The target was a nuclear transport factor 2 family protein.

Target sequence: MTTEDVLDHHLDAFTGQDLDECLADYTDDSVIITNMGTFRGLDEIEDLFAGLFEEFSQDGSTIELDQKEIEGEYAYIVWHGETPDNDYEFCTDTFVVEDGAITQQTFAGKVEPKA

Starting binder: SVERLMEEVEAHAKRLRAQRRKIHAGLKAGAPPEELRRALAEYLRLKAELEEALRRLEGASSSPEVQRVAKMAESVIHYHIKKAEKVRERLASQ

Backbone model:
């Protein structure tokens, strides 16, 4: 699978709220580094996505891809969204894809609580 | 001790998650029905073990820390129920 194939699968899995397909893009060695903490391995990454899916499954939630770039094994996105809990004003992720899996990922976002 | 009981719940949750992922991989790869049936049986056994560990923990304490671990375990159990239903549907169609 190409880097773009893995990214596209991952974005589709998130949109479809499919936790197992989302986690299938990672391995137990994967690391997600964010401005709010670092998640290492499939169990911690599962907890991250389970929380995000709970939030984004709420009525009225939206997510829109603003930019997608692929350079070799690197993928980069910019996106925004909104849920009843938060305004995701500007978010970016960088992915490192090796052997068909996301081995490293960073996330940074301007997320404004609504309550 | 309550701490040991929390560790047991966490350990059982880890095993159940791993089995769920194994079943998912098998479904995606088109695993034979007998392989899926055996994997589902193991999944259900691990689920029962997590449920028992959770009952023991909740029987021992209601502290905020125990409640956090219990909520994690309940989430793992609930999602795994949906996965088991998907496997049963696949097997019933064959």
């Amino acid at each position: 699978m190409t880097t773009e194939d893995v990214l596209d699968h991952h974005l589709d899995a998130f949109t479809g709220q499919d936790l197992d397909e989302c986690l299938a893009d990672y391995t137990d060695d994967s690391v997600i580094i964010t401005n709010m903490g670092t998640f290492r391995g499939l169990d911690e990454i599962e907890d991250l996505f389970a929380g995000l899916f709970e939030e984004f499954s709420q009525d009225g939630s939206t997510i829109e891809l603003d930019q997608k770039e692929i350079e070799g094994e690197y993928a980069y996105i910019v996106w925004h969204g909104e849920t009843p809990d938060n305004d995701y004003e500007f978010c970016t992720d960088t992915f490192v894809v090796e052997d068909g899996a996301i081995t490293q990922q960073t996330f940074a976002g301007k997320v404004e609580p609504k309550a | 001790s309550v701490e040991r009981l929390m560790e047991e719940v966490e350990a059982h949750a880890k095993r159940l998650r791993a089995q769920r992922r194994k079943i998912h991989a098998g479904l995606k790869a088109g695993a034979p029905p007998e392989e899926l049936r055996r994997a589902l049986a193991e999944y259900l056994r691990l689920k029962a073990e997590l449920e028992e560990a959770l009952r023991r923990l909740e029987g021992a304490s209601s502290s905020p820390e125990v409640q956090r671990v219990a909520k994690m375990a309940e989430s793992v159990i609930h999602y795994h129920i949906k996965k088991a239903e998907k496997v049963r549907e696949r097997l019933a169609s064959q």

All structures and effects on binding here were predicted, not measured, and may be mistaken.

The first mutant was Y79E, on the binder's third helix, where the tyrosine rested against target L19 and D20 and hydrogen-bonded to D20. The mutation was expected to help, and this mutant became the incumbent, the design to build on and compare against. E79 kept only the L19 contact, so the contacts offered no clear reason for the gain.

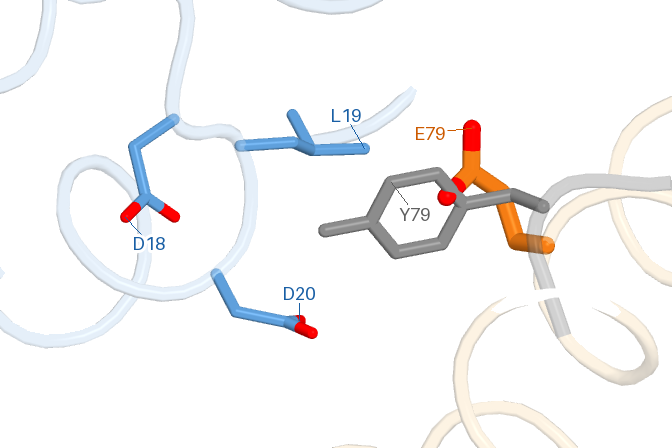
Y79E beside target D18, L19 and D20, with the old side chain gray, the new one orange and target residues blue. These views use one predicted model apiece and draw its polar contacts as dashes; a bond that most other predictions lack is treated as absent in the text.

In H24R/Y43L/S75F, only the first site had been steadily engaged: H24, on helix 1, lay against target D20 and E21 and hydrogen-bonded to E21. The combination was expected to hurt and was dropped. The binder sat differently, with R24 touching target L19 and forming a salt bridge to D20, and F75 lying on target F39, D47 and L48. The new aromatic ring may have encouraged this other placement, though its effect was not isolated.

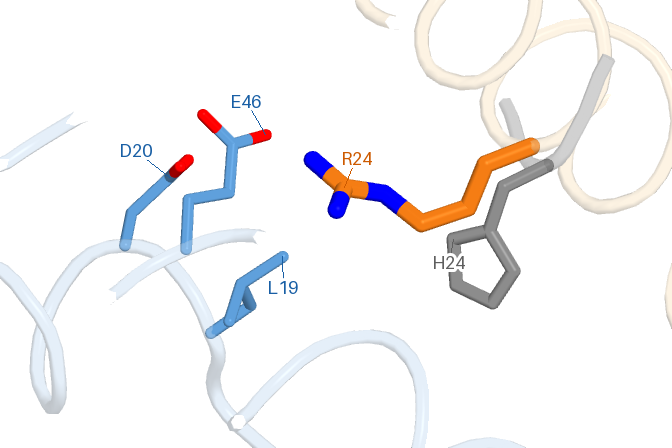
H24R near target L19, D20 and E46, with the old binder superimposed on the new pose.

R20K/H24K replaced that same histidine along with binder R20, which formed salt bridges to target D20 and E46. This was expected to hurt badly, and the incumbent stayed. The mutant could not be placed reliably on the target. Since lysine is also cationic, positive charge alone was apparently not enough at these sites.

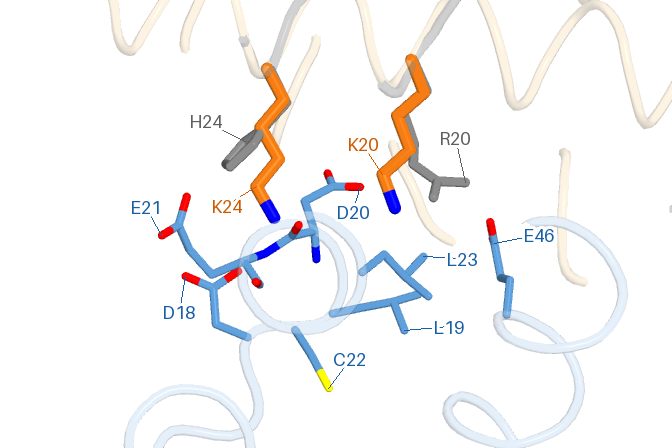
R20K/H24K overlaid on the earlier pose, with target D18 through L23 and E46.

K14H/R20K paired the same arginine swap with a change at binder K14, the helix 1 partner of target D43 in a salt bridge. It too was expected to hurt severely and was discarded. No trustworthy arrangement emerged, even with binder H24 intact. Suspicion fell on the shared R20K, as arginine's broad guanidinium can span neighboring carboxylates more readily than lysine's amine.

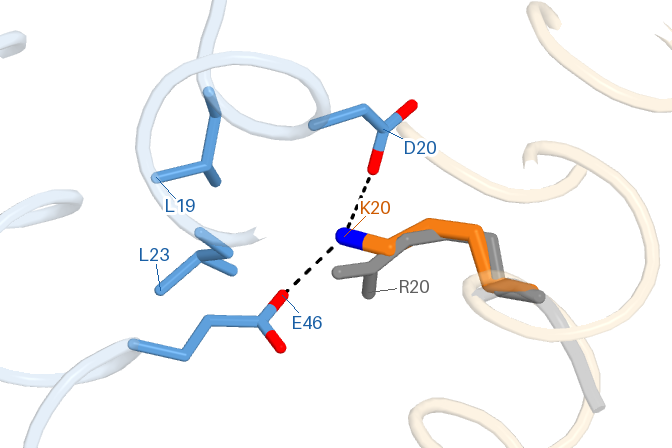
R20K among target L19, D20, L23 and E46.

K83H altered a helix 3 lysine that formed a salt bridge with target D20. The mutation was expected to hurt, so it was not kept. H83 leaned on D20 and hydrogen-bonded to it, but the ion pair was gone, as was that between binder R17 and target D43. The cost may have come partly from this more distant change.

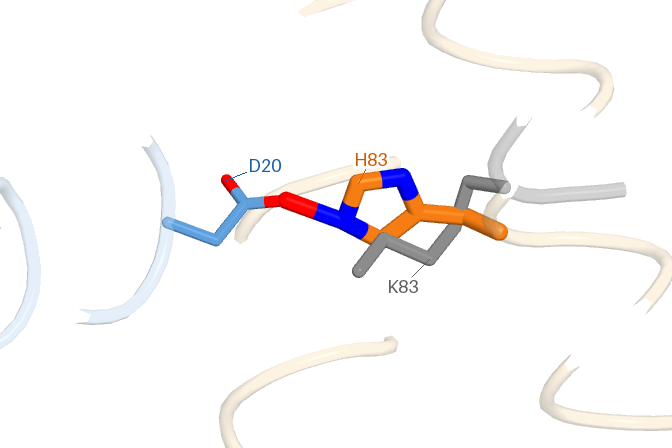
K83H next to target D20.

H78K/K83M again removed the lysine paired with target D20, and changed a helix 3 histidine that had no lasting target contact. Together the mutations were expected to help, and both were carried forward. K78 stayed off the target and M83 only grazed D20. Elsewhere, binder K82 gained a hydrogen bond to the backbone of target Q17 and binder K86 a salt bridge to target D18, while binder K28 stopped packing against target E21. The new links plausibly outweighed the losses, and a charge at position 83 appeared dispensable.

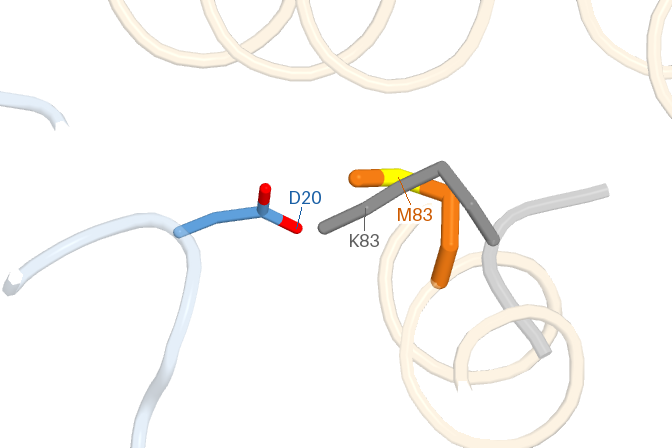
K83M next to target D20.

E79Y restored the original tyrosine where the glutamate had been touching target L19. The reversion was expected to hurt, leaving the incumbent in place. Y79 also touched L19, and binder M83 settled against target D20, but binder K82 lost its hydrogen bond to target Q17. That loss might have mattered in this background.

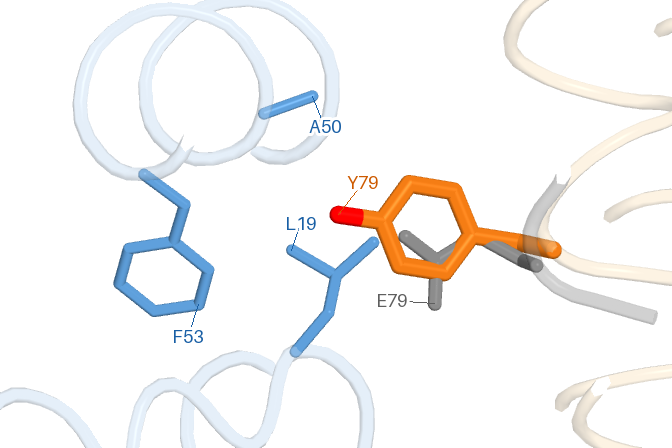
E79Y with target L19, A50 and F53.

A18R/Y43L/E79Y made the same swap beside target L19, adding mutations on helices 1 and 2 at sites with no persistent target contact. This set was expected to help and became the incumbent. R18 and L43 did not engage the target. As before, Y79 met target L19, M83 met target D20 and the bond to target Q17 disappeared, but now binder R17 gained a hydrogen bond to the backbone of target D43. Because E79Y alone had been unfavorable, one or both companions probably acted indirectly, perhaps by adjusting how the helices sat.

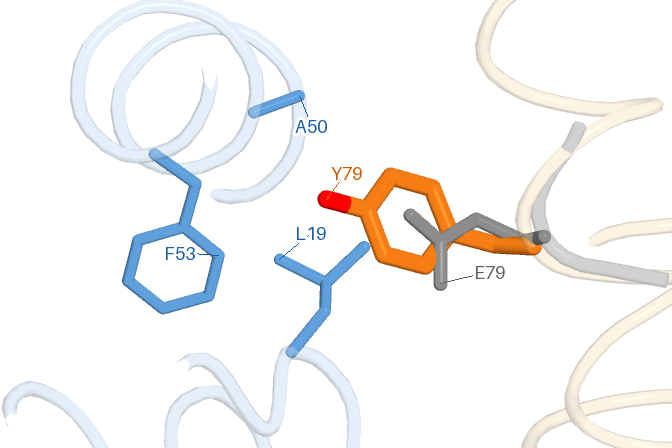
E79Y in the triple mutant, with target L19, A50 and F53.

R18A/S93A undid one of those companions and changed a serine near the binder's C terminus; neither residue had a regular partner on the target. No real change in binding was expected, and the incumbent kept R18. The alanines found no partners either. This hinted that Y43L had mattered more than A18R, although it was never tested alone.

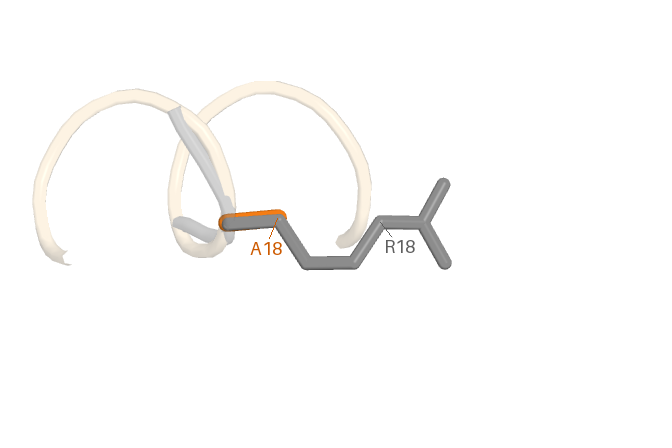
R18A, with no target residue near enough to draw.

E10R reversed the charge of a helix 1 residue that made no consistent contact with the target. It was expected neither to help nor to hurt, and was not adopted. R10 remained unengaged, and binder R17 lost its hydrogen bond to the target D43 backbone. Extra positive charge seemed to offer little without an acidic partner in reach.

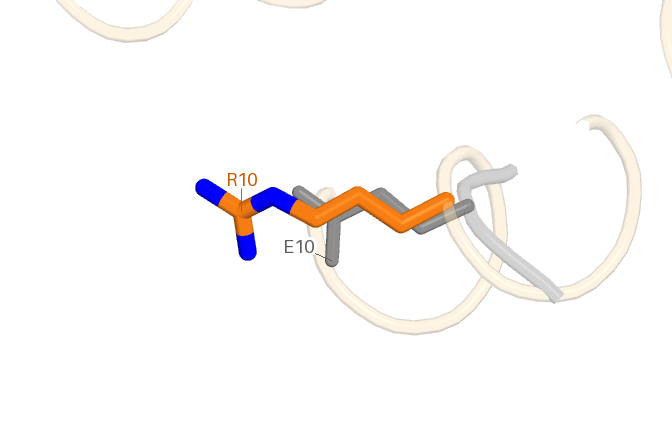
E10R, with no target residue within drawing range.

R17N/R21V/H24N changed successive turns of helix 1. R17 had packed against target D43 and E46, with salt bridges to D43 and D47 and the backbone bond to D43. R21 had lain on target L42, hydrogen-bonded to its backbone and paired with D43 and E46, while H24 held target D20 and E21. The mutant was expected to hurt greatly and was rejected. It had no credible docked position, probably because short, neutral side chains could not rebuild this charged network.

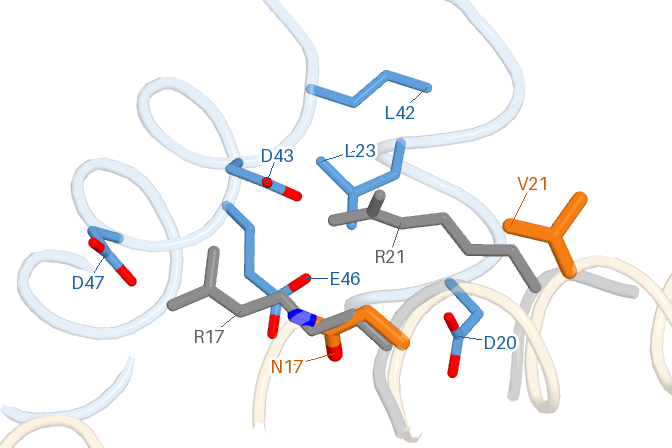
R17N and R21V overlaid on the earlier pose, with target D20, L23, L42, D43, E46 and D47.

K14R/R20K/M83I made conservative swaps at the lysine paired with target D43, the arginine bridging target D20 and E46, and the methionine resting on D20. These were expected to hurt a great deal, and none was retained. K20 preserved the arginine's contacts, but R14 merely brushed target D43, I83 scarcely reached target D20, and binder R17 lost its backbone hydrogen bond. R20K had again appeared in a poor mutant, though here the visible losses lay elsewhere.

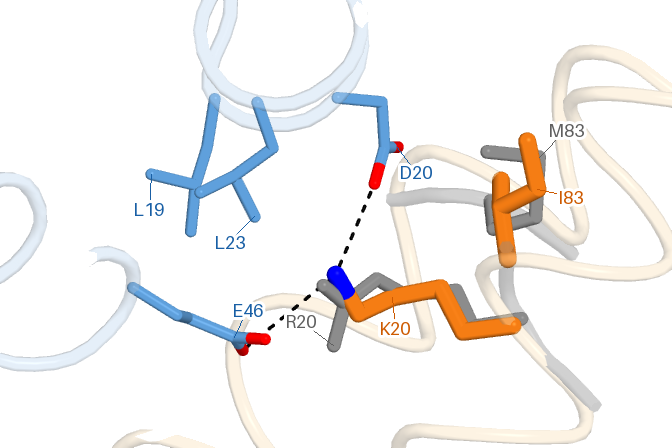
R20K and M83I with target L19, D20, L23 and E46.

R20V/S75V put valines in place of that bridging arginine and a helix 3 serine that lightly touched target A50. Expected to hurt heavily, the pair was set aside. No dependable complex was modelled. Valine cannot form salt bridges to target D20 and E46, making R20V the likelier cause, although S75V could have contributed.

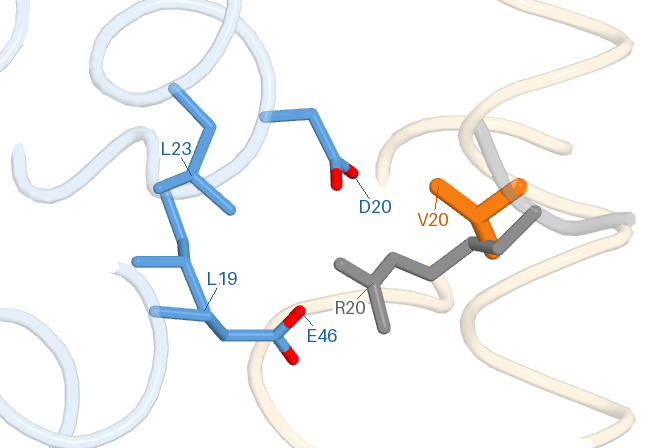
R20V facing target L19, D20, L23 and E46.

R21D/M83E replaced the arginine that engaged target L42, D43 and E46, and the methionine against target D20. The changes were expected to hurt sharply, and the incumbent stood. The binder found no convincing position, presumably because the new carboxylates faced an already acidic surface and the arginine's bonds were gone.

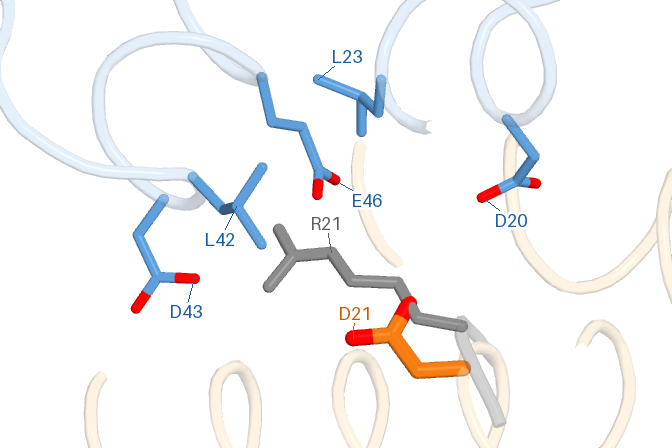
R21D overlaid on the earlier pose, with target D20, L23, L42, D43 and E46.

R15K/H80S changed residues on helices 1 and 3, neither in sustained contact with the target. The pair was expected to help, and this mutant took over as incumbent. K15 and S80 made no sustained contact either, leaving the improvement unexplained by the interface.

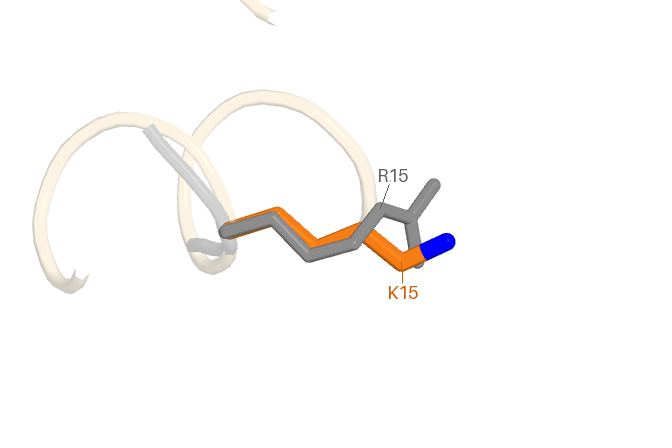
R15K, with no target residue close enough to show.

E58L substituted leucine for a helix 2 glutamate without a stable target partner. Binding was expected to stay about the same, and the mutation was left out. L58 likewise had no partner, which probably explained the indifference.

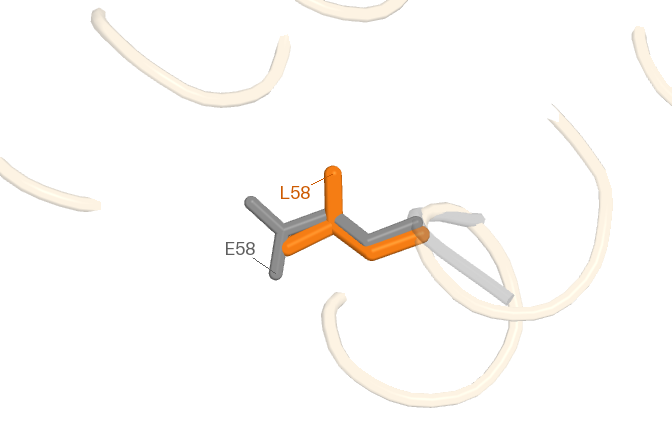
E58L, with no target residue near enough to appear.

The best design overall was therefore the incumbent established by R15K/H80S. It differed from the start by R15K/A18R/Y43L/H78K/H80S/K83M, a set expected to help greatly, and its interface was modelled with confidence.

Final binder: SVERLMEEVEAHAKKLRRQRRKIHAGLKAGAPPEELRRALAELLRLKAELEEALRRLEGASSSPEVQRVAKMAESVIKYSIKMAEKVRERLASQ

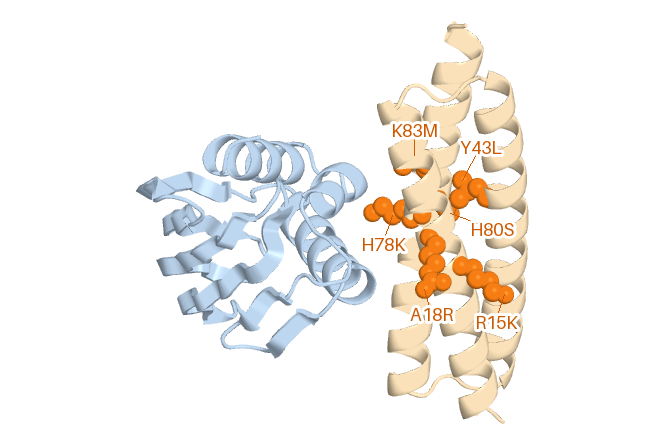
The whole final complex, with the target pale blue, the binder pale orange and side chains that differ from the start as orange spheres.

The predictions favored a basic helical face laid against the target's acidic surface. On binder helix 1, that meant arginine at 17 for target D43, E46 and D47, at 20 for target D20 and E46, and at 21 for target L42, D43 and E46. Binder K14 paired with target D43, H24 fitted against target D20 and E21, and K28 paired with E21. Most evidence for these preferences came from combined mutations, so individual shares remained uncertain.

On helix 3, binder K71 and K86 reached target E54 and D18, respectively. Position 79 needed a side chain able to rest on target L19, with glutamate or tyrosine serving depending on the background, and methionine suited position 83 beside target D20. The predictions argued against shortening or neutralizing the central arginines, trusting lysine to stand in for R20, or pointing acidic side chains at the target's carboxylates.